Engineer: A phenylalanine sits on a loop beside the N-terminal strand of our target, the yippee-like protein from Trypanozoon.

The target sequence is: MVQRIRVLHCGVDSYGCGHCGAYFCDKSDVISRNFNGKFGKAYLVSRCFNFYFGPAEEKELMTGKHIVRDAFCSNCDSYFGWTYDFAYEDKERYKVSRFVVERQLLQAIAAGPAAGS

The starting minibinder is: NNDQIKFFPEEEAALIEYALALPRKIGEDFRMRLRFDNGISARIKFDARSRRLIFYFRDKNGRRFIVIIDL

In silico complex, binder last:
């Protein structure tokens, strides 16, 4: 699938797609590391790039009912997490419009070659 | 996709949306340089041969975003 918009972020430590390496988010965009996904540890992040969403689904999560959409890499179509469209519980509304990214499905991307050579 | 444009700072997002709405002459390249009051700078390039719109953003901390749009 041809990506219409591609985003690169130079000079920052980041996470990208574990399959193809497309940039997703800065490490500094991580809000919380205390999330869980389908594949273990997950992070709540404030923003992502190079993604598209699946259909909106109403789901009963451990923290209550939410409307969520799966997130896929726009370069290689790999699932990597989800977003919250809506939270029925007021105390969960801080998650809305943010992403949960599955750590096992990411790769870390270093800001540059710092090998010390 | 256009959903990710909202995650840029307001000035950058507005510039991207503005550039996407501009009419373009077939076969003409263009380039533009801008500096915003908040310290963000941008360069815009349209490559008519590849039909690619490219934004080079630089924030006040030196971090650079490159946004490539295939038209």

How do they meet?

Analyst: Nothing here is measured; structures and outcomes alike are computed predictions. That phenylalanine is target Phe49, touched by binder Gln4, Phe7, Phe8 and Phe65. The binder's fourth strand also pairs with the target's N-terminal strand, backbone to backbone. Each round modifies the parent, the best design so far, and swaps always name binder residues.

Engineer: Would p.Phe7Asn with p.Leu20Ile be expected to raise or lower binding?

Analyst: Raise it, most likely, so both carry forward. In the first helix, Asn7 keeps target Arg47 and Phe49 but trades contact with Phe51 and Phe99 for a hydrogen bond to the Cys48 backbone. Ile20, in the second helix, newly reaches target Val2, and binder Asp70 extends the strand pairing to target Gln3. Either swap could be responsible.

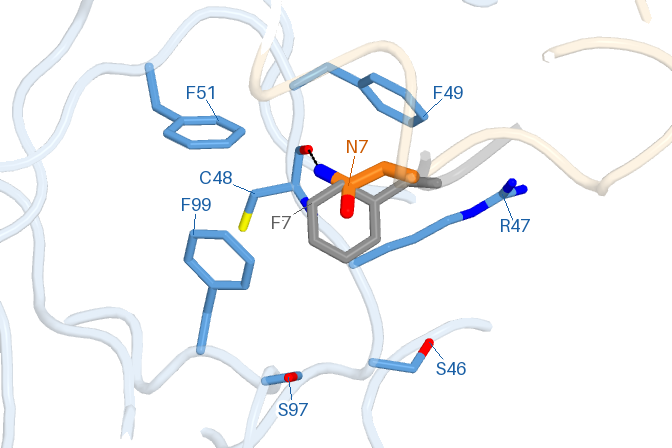
The p.Phe7Asn swap, old side chain gray and new orange, with target Arg47, Cys48 and Phe49 in blue. Here and below, any dashes link polar atoms that lie close in one sampled model; the text counts only contacts that most of the models share.

Engineer: Say we introduce p.Gln4Leu and p.Leu71Gln. Gain, loss, or no real change?

Analyst: A large predicted loss. In the parent, Gln4 hydrogen-bonds to the backbone of target Asn50, and the terminal Leu71 rests against target Val2. Leucine's side chain cannot make that bond, and glutamine is less hydrophobic, but the variant has no reliable placement to confirm either explanation.

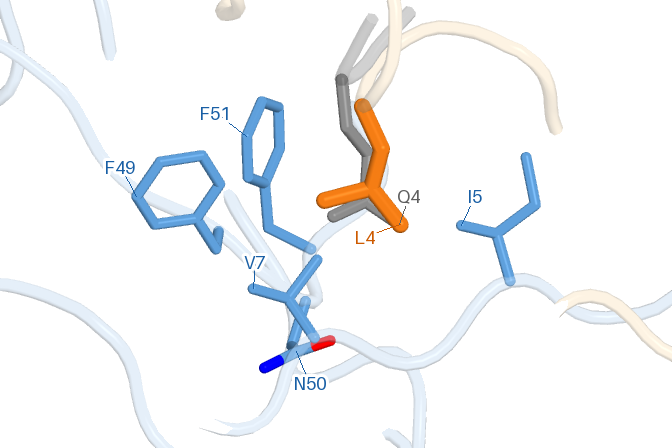
The p.Gln4Leu swap near target Asn50 and Phe51.

Engineer: Is p.Phe65Gln with p.Ile68Tyr a predicted gain-of-affinity pair?

Analyst: No, predicted affinity falls. Both sit on the pairing strand. Gln65 keeps target Val7 and His9 but loses Tyr23, Arg47 and Phe49. Tyr68 adds contact with target Leu8, while binder Asp70 loses its salt bridge to target Arg6. The missing ring at 65 may outweigh the added packing.

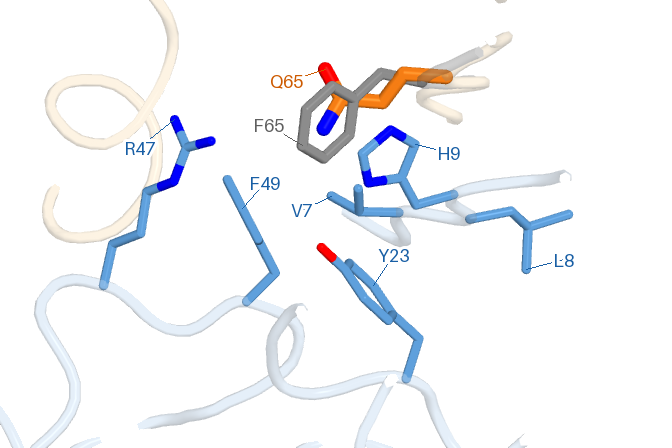
The p.Phe65Gln swap among target Val7, His9, Tyr23 and Phe49.

Engineer: Is p.Asn1Asp with p.Asp70Glu expected to raise or lower binding?

Analyst: Lower it, most likely. The binder's first residue only grazes the target either way. Glu70 preserves the backbone bonds to target Gln3 and Arg4 but not the Arg6 salt bridge, perhaps because its longer side chain misplaces the charge. Binder Gln4 also loses its bond to target Asn50.

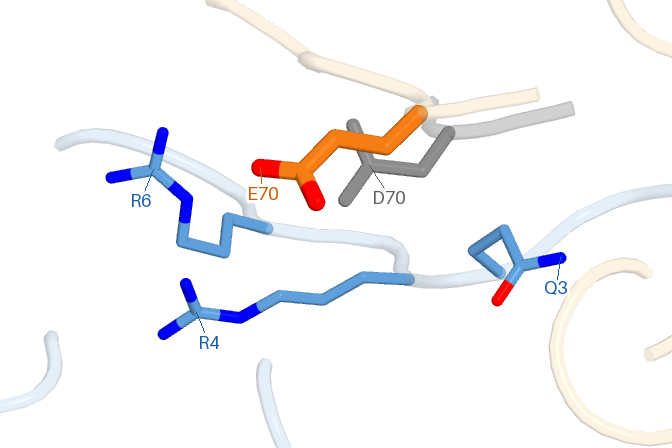
The p.Asp70Glu swap beside target Gln3, Arg4 and Arg6.

Engineer: Suppose we make p.Glu28Lys and p.Arg64Glu. Gain, loss, or neither?

Analyst: A predicted gain, and this becomes the parent. The contacts don't explain it: loop position 28 has no lasting target contact, and Glu64 makes the same backbone bond to target Cys10 as arginine.

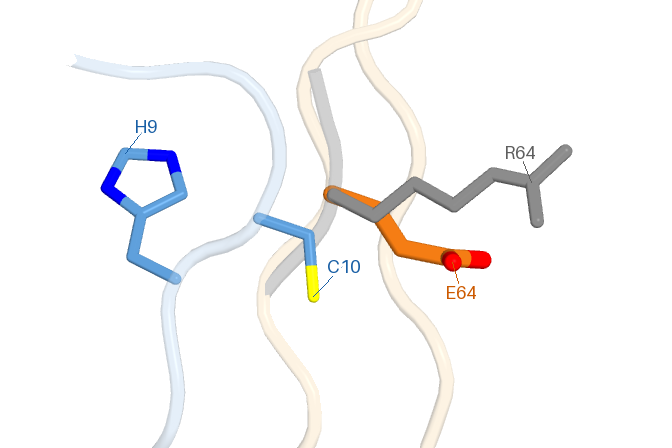
The p.Arg64Glu swap beside target His9 and Cys10.

Engineer: Does p.Gln4Leu with p.Ile69Val improve predicted affinity?

Analyst: No, modelled affinity drops. Position 4 only brushes the target before and after, and Val69 still meets target Val2 and Ile5. Further along the strand, however, contacts with target His9, Cys10 and Val12 disappear, suggesting that end of the pairing loosens.

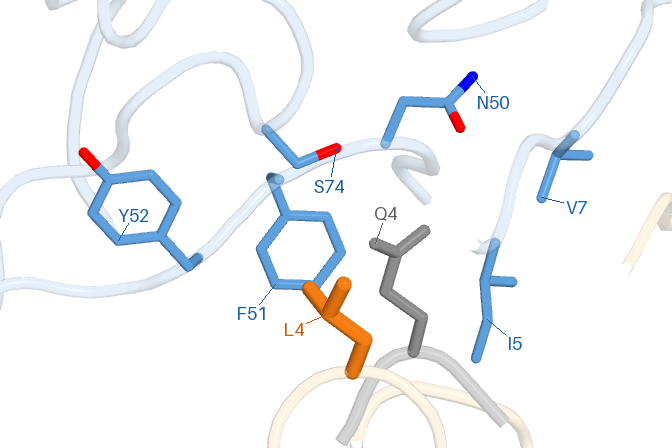
The p.Gln4Leu swap near target Ile5, Phe51, Tyr52 and Ser74.

Engineer: On this parent, would p.Gln4Leu with p.Leu71Gln be expected to raise or lower binding?

Analyst: Lower it sharply, the prediction says. Leu4 settles against target Ile5, but Gln71 gives up target Val2, as does binder Ile20. The backbone bond to target Cys10 goes too, so both ends of the strand seem less secure.

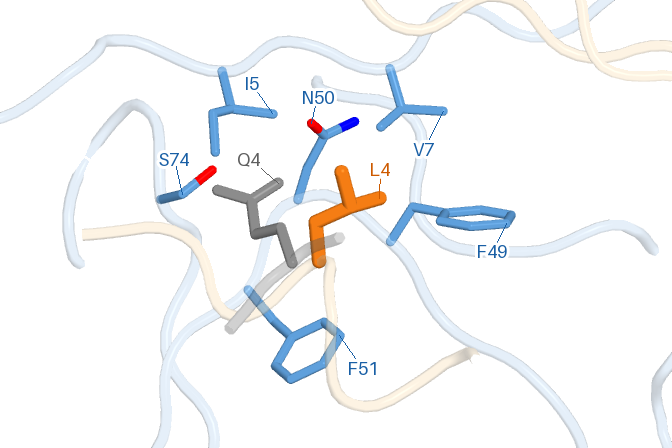
The p.Gln4Leu swap near target Ile5, Val7 and Phe51.

Engineer: Say we put in p.Phe8Met and p.Ile66Leu. Gain, loss, or no change?

Analyst: A predicted loss. Met8, just past the first helix, keeps target Phe49 but not Val7, and binder Phe65 leaves target Tyr23. Leu66 retains both the backbone bond and the packing with target Leu8. Neither swap can be blamed alone.

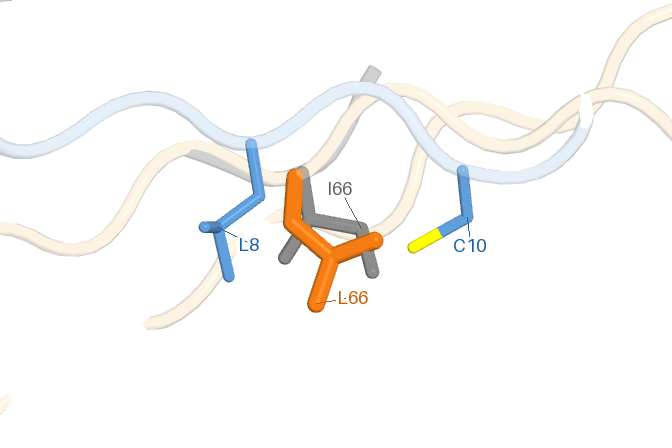
The p.Ile66Leu swap beside target Leu8 and Cys10.

Engineer: Is p.Ile66Tyr with p.Asp70Ala a gain in modelled affinity?

Analyst: No, predicted affinity falls steeply, and no dependable complex emerges. Tyrosine may be too bulky where Ile66 meets target Leu8, and alanine cannot replace Asp70's salt bridge to target Arg6.

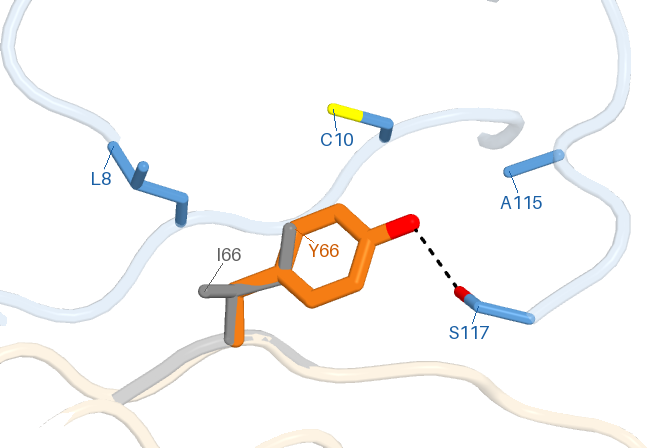
The p.Ile66Tyr swap near target Leu8 and Cys10.

Engineer: Would p.Phe8Glu with p.Arg63Leu be expected to strengthen or weaken binding?

Analyst: Weaken it greatly, by prediction, leaving the binder's position uncertain. In the parent, Phe8 lies against target Val7 and Phe49, and Arg63 against target Val12. A charge beside that hydrophobic pair is plausibly costly, though Leu63 may contribute.

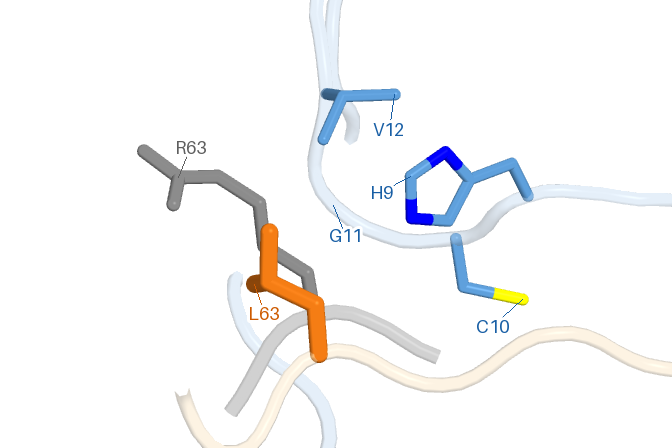
The p.Arg63Leu swap near target Gly11 and Val12.

Engineer: Take p.Phe65Tyr and p.Asp70Asn. Gain, loss, or neither?

Analyst: A large computed loss. Tyr65 holds target Val7 and Phe49 but sheds His9, Tyr23 and Arg47, perhaps because its hydroxyl fits poorly. Neutral Asn70 keeps its backbone bonds but loses the packing with target Arg4 and the Arg6 salt bridge. Pairing at target Cys10 also breaks.

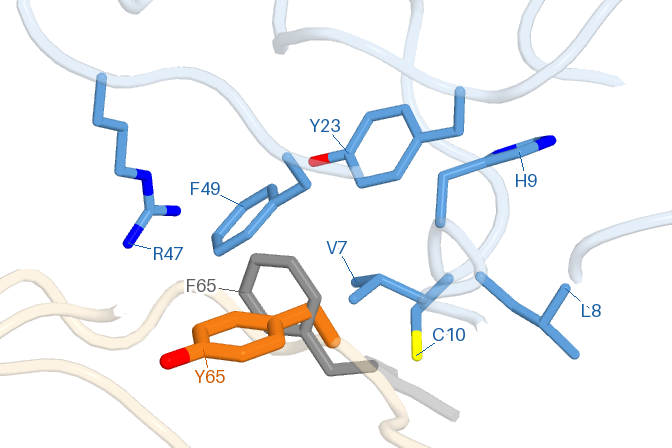
The p.Phe65Tyr swap among target Val7, His9, Tyr23 and Phe49.

Engineer: Do p.Phe65Asn and p.Asp70Phe improve predicted affinity?

Analyst: No, expected affinity is much lower. Small, polar Asn65 merely skims target Leu8 and His9. Phe70 lies along target Arg4 and Arg6 but cannot form a salt bridge. Lost hydrophobic cover and lost charge pairing could both matter.

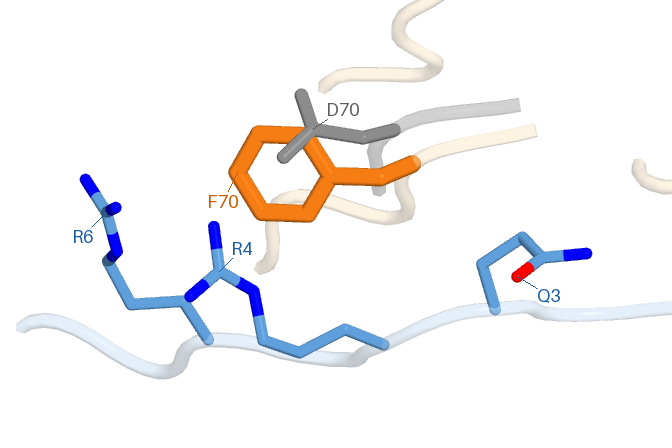
The p.Asp70Phe swap beside target Arg4 and Arg6.

Engineer: Are p.Phe8Leu, p.Phe36Leu and p.Ile40Thr together predicted to raise or lower binding?

Analyst: Raise it, most likely, and all three enter the parent. Leu8 keeps target Phe49 and releases Val7, which binder Val67 now touches. Positions 36 and 40, on the first and second strands, make no persistent target contact. Binder Phe65 loses target Tyr23, so that contact looks dispensable. Repacking may explain the gain, but no swap is isolated.

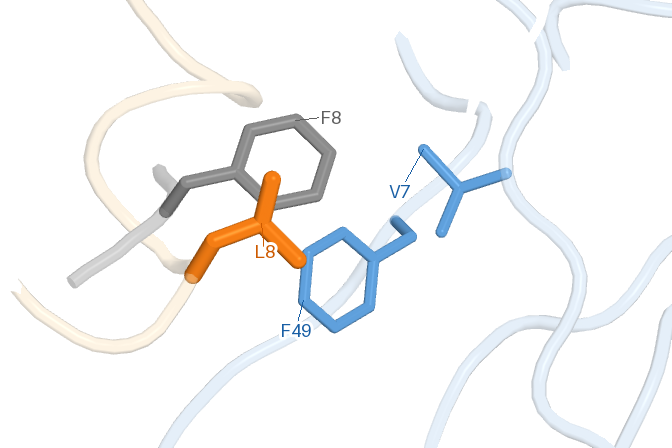
The p.Phe8Leu swap beside target Val7 and Phe49.

Engineer: Say we combine p.Pro9Leu, p.Ile66Gly and p.Val67Ile. Gain, loss, or no change?

Analyst: A heavy predicted loss, with no trustworthy docking. The parent's loop residue Pro9 grazes target Arg47, while Ile66 and Val67 contact target Leu8 and Val7 respectively. Glycine removes a side chain and favors strands poorly, making it a plausible but unproven cause.

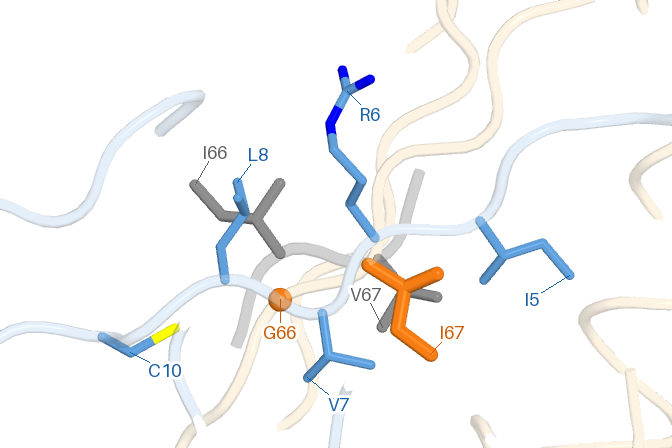
The p.Ile66Gly and p.Val67Ile swaps beside target Val7 and Leu8.

Engineer: Is p.Asp3Thr with p.Asn7Ala expected to be a gain-of-affinity pair?

Analyst: No, predicted affinity is about unchanged, so the parent stays. Position 3 has no stable target contact either way. Ala7 loses the bond to target Cys48 but keeps Phe49 and bonds to Arg47 through its own backbone, which may compensate.

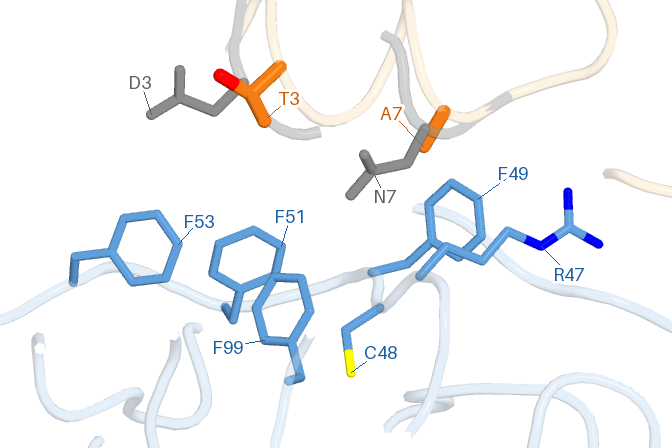
The p.Asn7Ala and p.Asp3Thr swaps with target Arg47, Cys48 and Phe49.

Engineer: Would p.Gln4Leu with p.Glu64Lys be expected to raise or lower binding?

Analyst: Lower it greatly, most likely. Leu4 touches target Asn50 without the hydrogen bond. Lys64 bonds through its backbone to target Arg47 instead of pairing with Cys10, and binder Asn7 moves from target Arg47, Cys48 and Phe49 to Phe51. The interface appears to shift.

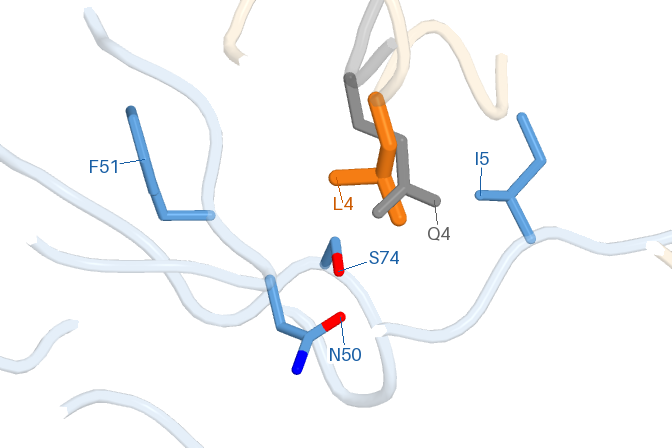
The p.Gln4Leu swap near target Ile5, Asn50 and Ser74, with the old binder laid onto the new pose.

Engineer: Which design comes out best?

Analyst: The one carrying p.Phe7Asn, p.Phe8Leu, p.Leu20Ile, p.Glu28Lys, p.Phe36Leu, p.Ile40Thr and p.Arg64Glu. It is predicted to bind far better than the start, with a confidently modelled interface.

Its sequence is: NNDQIKNLPEEEAALIEYAIALPRKIGKDFRMRLRLDNGTSARIKFDARSRRLIFYFRDKNGREFIVIIDL

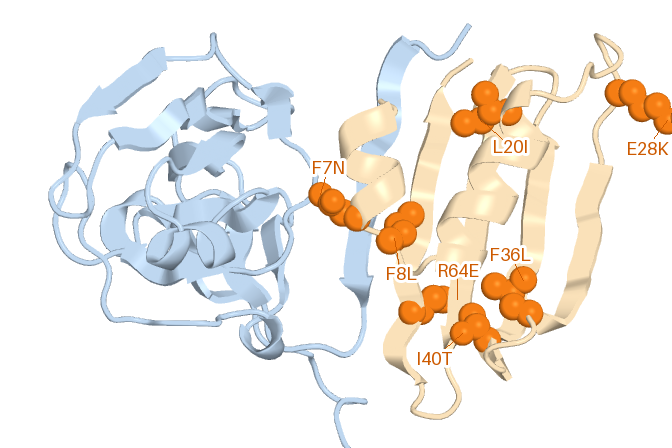
The final complex, target pale blue and binder pale orange, with changed side chains as orange spheres.

Engineer: So what does this target want?

Analyst: The predictions favor a strand paired from target Gln3 to Cys10 through the backbones of binder positions 64, 66, 68 and 70. Hydrophobic side chains accompany it: Phe65 against target Val7, His9 and Phe49, Ile66 against target Leu8, Val67 against target Val7, and Ile69 against target Val2 and Ile5. Aspartate is favored at 70, although its salt bridge is absent from the final model.

Near target Phe49, they favor glutamine at binder position 4, a small residue such as asparagine or alanine at 7, and a hydrophobic one such as leucine at 8. They disfavor designs with leucine at 4, a charge at 8, polar groups at 65 or 71, or replacements for Ile66 or Asp70. Because the swaps always come in groups, each preference remains an inference.